# Reading the interface between a nanobody and TorD

The target is TorD, a molecular chaperone from Gammaproteobacteria. Its binding site is mostly helical, mixing hydrophobic and acidic side chains beside a loop near the N-terminus.

Target sequence: MDMHEQATAVTSTAGSTVSGDTVPELRAQGAIHRLLARLLEQEIDADLLQLLRSDLREPLAAVGIGLDGLMPAAETTDGQILEALAEEYTGLLVAPGGVSPYFSVFETGCMFQHPCDRVVEAYHAAGWDYRRHYSGEFPDHIGTMLGFVGILFDAEADAREGITDADAEEIARQRTAFIVDLLAPWAPGWCRRAAQAALHPFYRQLLGLLEQMLWSEISALVDRRQLRDIQLSNRREPKKLDYNADFRKASGV

Starting nanobody: ELQLVESGGGLVQAGGSLTVSCAASGFISNLDTLGWSRQAPGKERELVAYIIFLGTTAYEDTVKGRFTISRDNAKNTLYLQMNSLKPEDTAMYYCARKSFGRREWQYWGQGTQVTVSG

Folding the sequences together gives this model.
Amino acid sequence: MDMHEQATAVTSTAGSTVSGDTVPELRAQGAIHRLLARLLEQEIDADLLQLLRSDLREPLAAVGIGLDGLMPAAETTDGQILEALAEEYTGLLVAPGGVSPYFSVFETGCMFQHPCDRVVEAYHAAGWDYRRHYSGEFPDHIGTMLGFVGILFDAEADAREGITDADAEEIARQRTAFIVDLLAPWAPGWCRRAAQAALHPFYRQLLGLLEQMLWSEISALVDRRQLRDIQLSNRREPKKLDYNADFRKASGV
Amino acid sequence: ELQLVESGGGLVQAGGSLTVSCAASGFISNLDTLGWSRQAPGKERELVAYIIFLGTTAYEDTVKGRFTISRDNAKNTLYLQMNSLKPEDTAMYYCARKSFGRREWQYWGQGTQVTVSG
């Protein structure tokens, strides 16, 4: 089921009242976070390209994302479009020469440092098996972290609808702590810098949307002084990956 | 400073149609939730419809199938198309806005009167 159909179905099945019920918004927030996670964790393949042109076109347009660079032209085939997307993905999200998409590298220059351990602790506290996820070997990759946020939005919606017995307020607190403590210090700044480095217009727009989403979420969760501190944190120069550094184990030491 | 200004209200016969509009004077993010509420004389304000990012909509039961909410992000304008109007739809109609991630409506317009006679 695509994201547009999922969002429409949730609204249609969420009942008839608009008063006090946040489930449609939670479902939409879950959906956009999962879509962004997929787009940041894995190359766009032929099937996803077709969905972006079709079922996802209108939802993405609603949030300001166009199809620049995704449409065939007289001298540009689908194969060439997919190759350009794969090259951009590799340069931004796999082996970046500039700004790393890993929290531990952004903060320290090395993979699997203390920031990664903090992320893994949050996953374990929520009972989430991140290793079953597509990018599960890289728990502090921005895409993996966004996927977790999406799962928490869906879990809260499930609890509020009575689909599960989970404590919706505890899930919301877990999501708040994850966003404020683990994404907010670096992820908006990463988005801005990655968007500046991006050569493909679709990825540039996507990273701009993610930055906008993160700032809006953070602004809703913290007071004005905290927001200023977070803004200052995101102005710091990120570390670059040190390919010669010895790895430490992912256990938080 | 964001201001929301409704227009398009008026007197209409039962069974008729009317579109109300809400123009924003400031920046509205494509991620924002926009909505319509109404308040009939002597009654509490009630949420009628809203539209969130990705285009998802929700409607109060008594208007579902008769009212359609839409937004034009390029024009910073929210619409409510009201069909098959009933005397019970008579109310002051207010547009409202809240930022992505907020649960409470933050901004309200001054309202536009819709009166359904007959």

Both the structures and the binding outcomes drawn from them are computed, not measured. Numbering runs sequentially along each chain, without an antibody scheme. Each round makes substitutions in the working design, the best nanobody so far, and is compared against it.

## Round 1

Thr33 changes to Arg, Ile52 to Asp, Tyr59 to Trp and Phe100 to Ile. Originally, Thr33 and Ile52 meet TorD's Glu25, Tyr59 grazes its loop, and Phe100 rests against its Gln29, Met213, Ser216 and Glu217.

Computed binding goes down sharply, and no reliable pose emerges. Asp52 may repel the target's Glu25, though any of the four could be responsible.

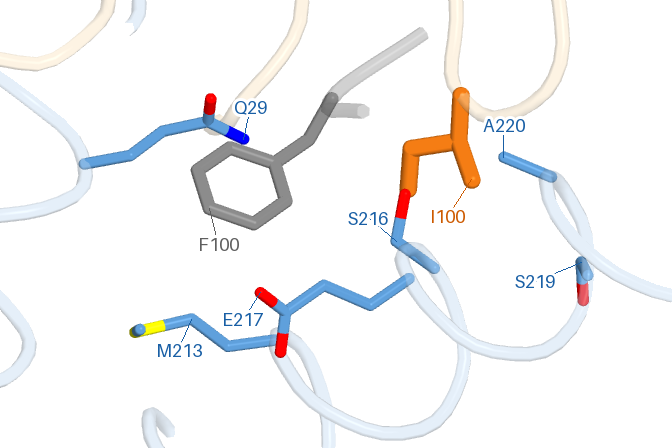
Phe100 (gray) to Ile (orange), overlaid on the earlier pose, with TorD residues including Gln29, Met213 and Glu217 in blue. In every panel, a dashed line is a polar contact in that particular model; some don't hold up in repeat predictions, and the text doesn't count them.

## Round 2

Ile52 changes to Arg and Arg103 to Trp. Ile52 touches TorD's Glu25, while Arg103 forms a salt bridge with its Glu156 but lies near its Arg160 and Arg175.

The variant comes out far behind in the prediction and cannot be placed confidently. Crowding at 52 or losing the charge at 103 could explain this.

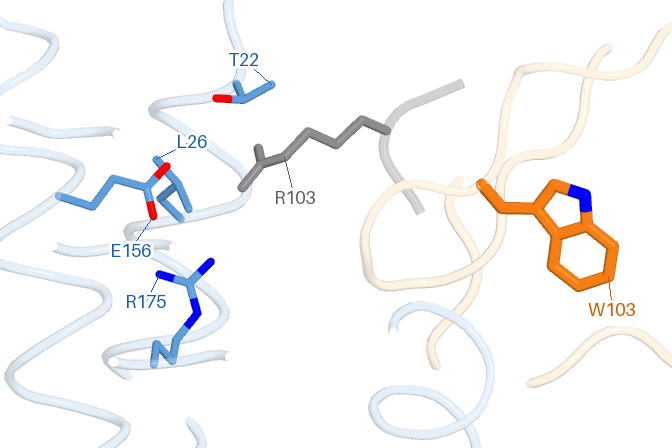
Arg103 to Trp, overlaid on the earlier pose near TorD's Glu156 and Arg175.

## Round 3

Tyr50 changes to Phe, and Phe53, Phe100 and Arg102 each to Leu. On TorD, Tyr50 touches Val18, Phe53 the patch around Ile32, and Phe100 the helix bearing Met213; Arg102 hydrogen-bonds to the Ser219 backbone.

The set is predicted to be severely damaging. With no dependable pose, the cause stays open, although removing two rings may leave gaps.

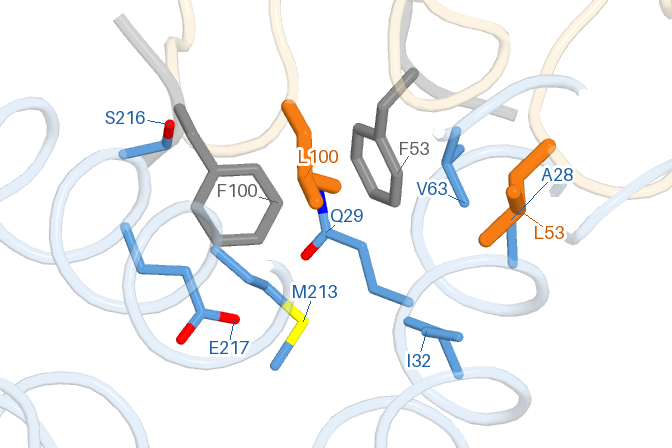
Phe100 to Leu and Phe53 to Leu, with TorD's Ile32, Val63 and Met213.

## Round 4

Gly55 and Arg103 both change to Tyr. The glycine only brushes TorD's Ala62, and the arginine pairs with its Glu156.

Computed binding drops steeply, leaving the pose uncertain. The salt bridge may matter, or the CDR2 loop may need glycine's flexibility.

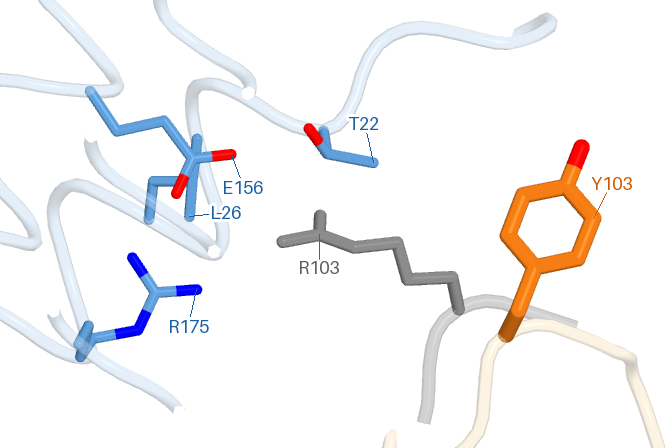
Arg103 to Tyr, overlaid on the earlier pose beside TorD's Leu26 and Glu156.

## Round 5

Ala58, in light contact with TorD's Val18, changes to Val.

This is predicted to be advantageous and enters the working design. Val58 sits against the target's Pro24, and Tyr50 gains a hydrogen bond to the backbone of TorD's Asp21. The larger side chain probably reaches nonpolar surface that alanine cannot.

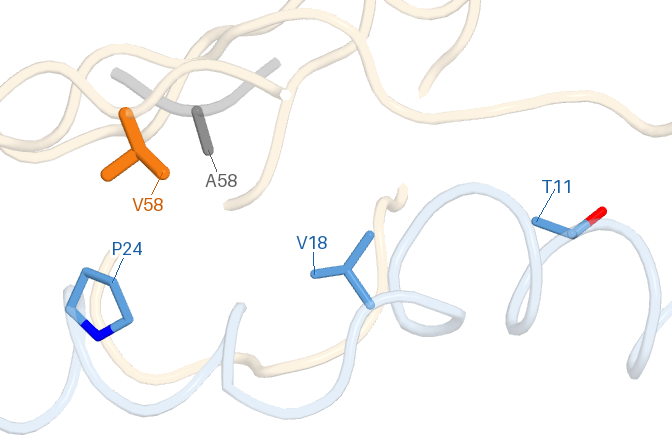
Ala58 to Val, with TorD's Val18 and Pro24.

## Round 6

Leu54 changes to Phe and Phe100 to Tyr. Leu54 covers TorD's Ile32, Pro59 and Val63, while Phe100, in CDR3, lies against its Gln29, Met213, Ser216 and Glu217.

Computed binding goes up, and both substitutions carry forward. The old contacts persist, Phe54 also reaches TorD's Val10, and Tyr100 hydrogen-bonds to its Glu217. A hydroxyl suits that acidic neighbor, but either change could supply the gain.

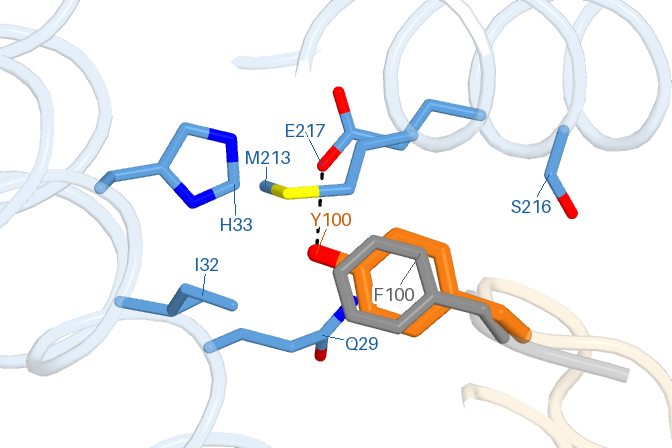
Phe100 to Tyr among TorD's Gln29, Met213, Ser216 and Glu217.

## Round 7

Tyr50 changes to Met, Phe53 to Leu, Phe54 back to Leu and Ser99 to Ile. Tyr50 now only skims TorD's Val18, Asp21 and Pro24, and Ser99 its Ser216. Both phenylalanines occupy the target's Ile32 patch.

The variant comes out ahead in the prediction and becomes the working design. In a shifted pose, Met50 meets TorD's Thr22 and Glu25, and the leucines stay on the patch. Lys98 and Arg103 gain salt bridges to the target's Asp21 and Glu169, respectively, while Arg102 loses its hydrogen bond. The nanobody may be better seated overall, though no single substitution can be credited.

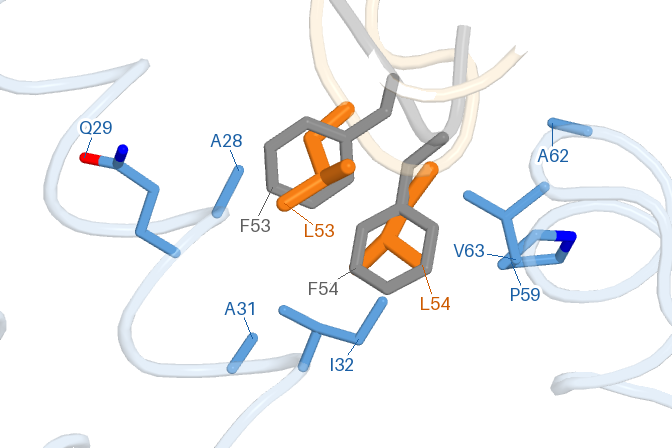
Phe53 to Leu and Phe54 to Leu, facing TorD's Ala28, Ile32, Pro59 and Val63.

## Round 8

Tyr100 changes to Asn and Arg103 to Trp. Tyr100 spans TorD's Gln29, Met213, Ser216 and Glu217, and Arg103 engages its Gly20 and Glu169.

Predicted binding falls a long way. The pose moves, and Asn100 hydrogen-bonds to the target's Gln29 and Ser216 but leaves Met213 and Glu217. Trp103 touches TorD's Gly20 and Glu25 without a salt bridge. These contacts apparently cannot replace the ring and charge together.

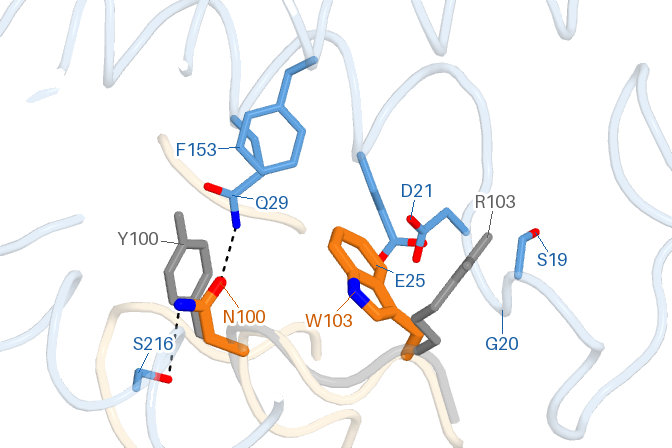
Tyr100 to Asn and Arg103 to Trp, with TorD's Gly20, Glu25, Gln29 and Ser216.

## Round 9

Leu54, on TorD's Ile32, Pro59 and Val63, changes to Phe. Tyr100, hydrogen-bonded to its Glu217, also changes to Phe.

The pair is predicted to be tolerated, without a gain, so the working design stands. Phe54 adds the target's Ala31, and Phe100 keeps most of the packing without the hydroxyl's bond. The ring may matter more than the hydroxyl, unless the two changes offset each other.

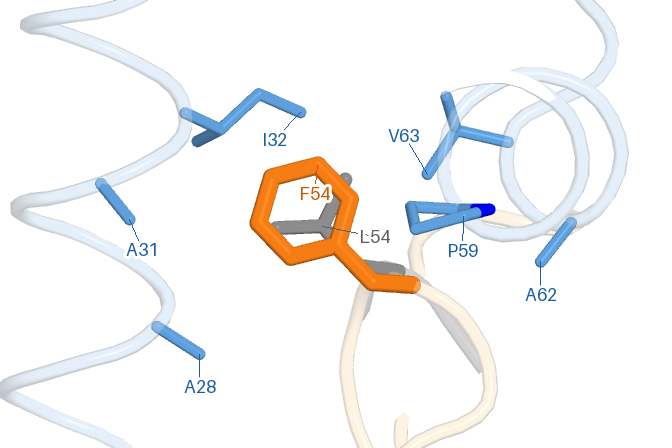
Leu54 to Phe beside TorD's Ala31, Ile32, Pro59 and Val63.

## Round 10

Ile52 changes to Met and Tyr100 to Arg. The isoleucine rests on TorD's Pro24 and Glu25, the tyrosine on the surface around its Met213.

This variant lands far behind in the prediction. Met52 retains both neighbors, while Arg100 forms a salt bridge with the target's Glu217 but loses Met213 and the backbone hydrogen bond to Ser216. The pose also shifts. Charge pairing seems a poor replacement for a ring here, although Met52 may share the blame.

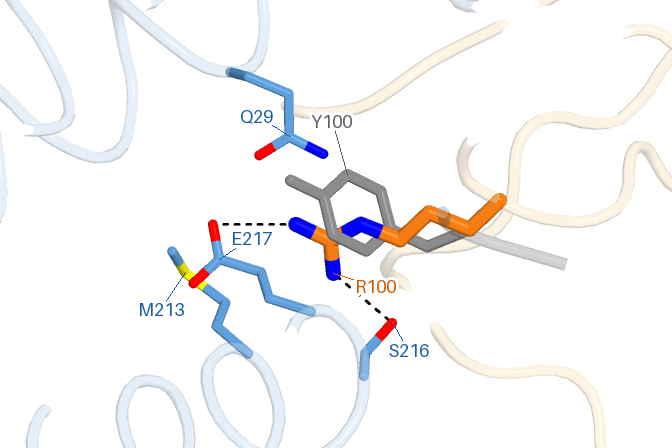
Tyr100 to Arg near TorD's Met213 and Glu217, with the old binder overlaid on the new pose.

## Round 11

Ile52, against TorD's Pro24 and Glu25, changes to Lys, and Arg102, against its Ala220, to Val.

Computed binding goes down heavily, with no trustworthy pose. Despite the nearby glutamate, position 52 may need compact nonpolar packing more than charge, though Val102's effect cannot be separated.

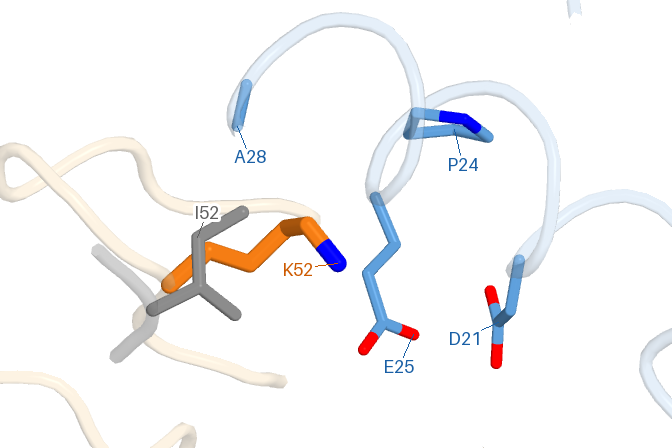
Ile52 to Lys, with TorD's Asp21, Pro24 and Glu25.

## Round 12

Lys98, which forms salt bridges with TorD's Asp21 and Glu25, changes to Arg.

The prediction is about level, and lysine stays. As the pose adjusts, Arg98 keeps only the Glu25 bridge, suggesting that either positive side chain can serve.

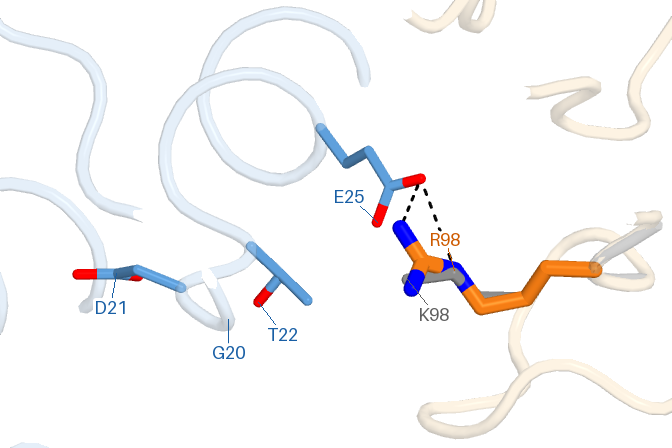
Lys98 to Arg near TorD's Asp21 and Glu25.

## Round 13

Leu54, contacting TorD's Ile32, Pro59 and Val63, changes to Met.

Computed binding holds roughly steady, so leucine remains. Met54 keeps the first two contacts in a shifted pose, and Lys98 loses its bridge to the target's Asp21. The patch appears to accept several hydrophobic shapes.

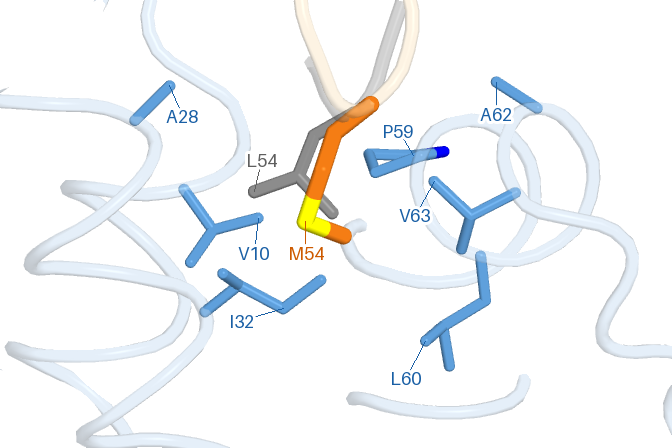
Leu54 to Met, with TorD's Ile32, Pro59 and Val63.

## Round 14

Asn30 changes to Phe, Ile52 to Tyr, Val58 to Trp and Arg102 to Ile. Beforehand, Asn30 touches TorD's Val63, Ile52 and Val58 share its Pro24, and Arg102 meets its Ala220.

The combination is predicted to be highly damaging. Tyr52 and Trp58 both hydrogen-bond to the target's Asp21, but the pose moves, taking Met50 off TorD's Thr22 and Glu25 and Leu53 off its Gln29. The added bulk plausibly disturbs the surrounding fit.

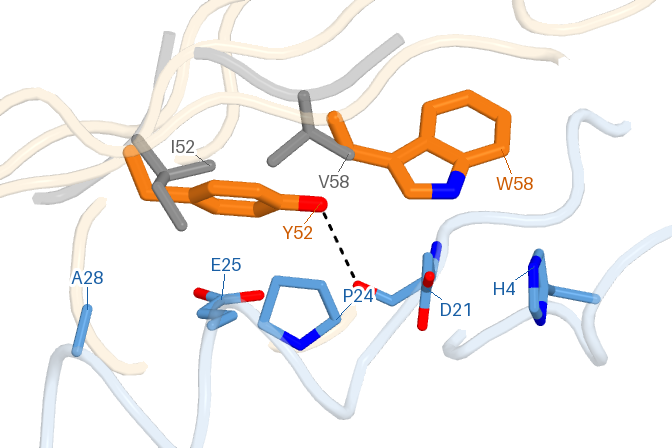
Ile52 to Tyr and Val58 to Trp around TorD's Asp21, Pro24 and Glu25.

## Round 15

Arg102, lying against TorD's Ala220, changes to Lys.

Predicted binding hardly changes, and arginine is retained. Lys102 keeps the contact despite a shift in pose, probably because both side chains offer a long aliphatic stem.

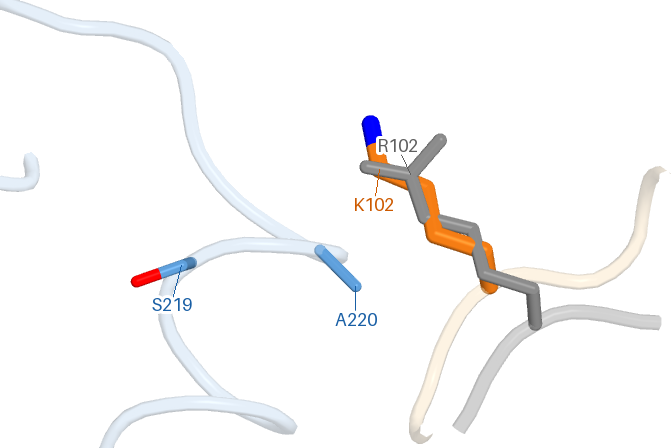
Arg102 to Lys beside TorD's Ser219 and Ala220.

## What TorD wants from a binder

The best design is that of round 7, far ahead of the start in predicted binding. It carries Tyr50 to Met, Phe53 to Leu, Ala58 to Val, Ser99 to Ile and Phe100 to Tyr.

Final nanobody: ELQLVESGGGLVQAGGSLTVSCAASGFISNLDTLGWSRQAPGKERELVAMIILLGTTVYEDTVKGRFTISRDNAKNTLYLQMNSLKPEDTAMYYCARKIYGRREWQYWGQGTQVTVSG

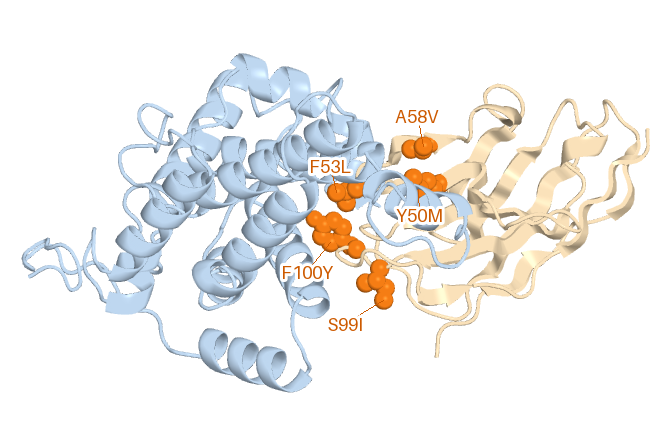
The final complex, with TorD pale blue, the nanobody pale orange and side chains that differ from the start as orange spheres.

The predictions favor a hydrophobic CDR2 of moderate bulk: Met50, Ile52 and Val58 around TorD's Pro24 and Glu25, and leucines at 53 and 54 on its Ile32 patch. Only Val58 shows a predicted gain in isolation. In CDR1, the unchanged Leu31 covers the target's Leu209 and Met213.

In CDR3, they favor an aromatic ring at 100, a positive charge at 98 facing TorD's Glu25, and Arg103 near its Glu169. Position 102 accepts Arg or Lys.

They argue against charged or bulky residues at 52, nonaromatic residues at 100 and aromatic ones at 103. These warnings are inferences, since each comes from several substitutions made together.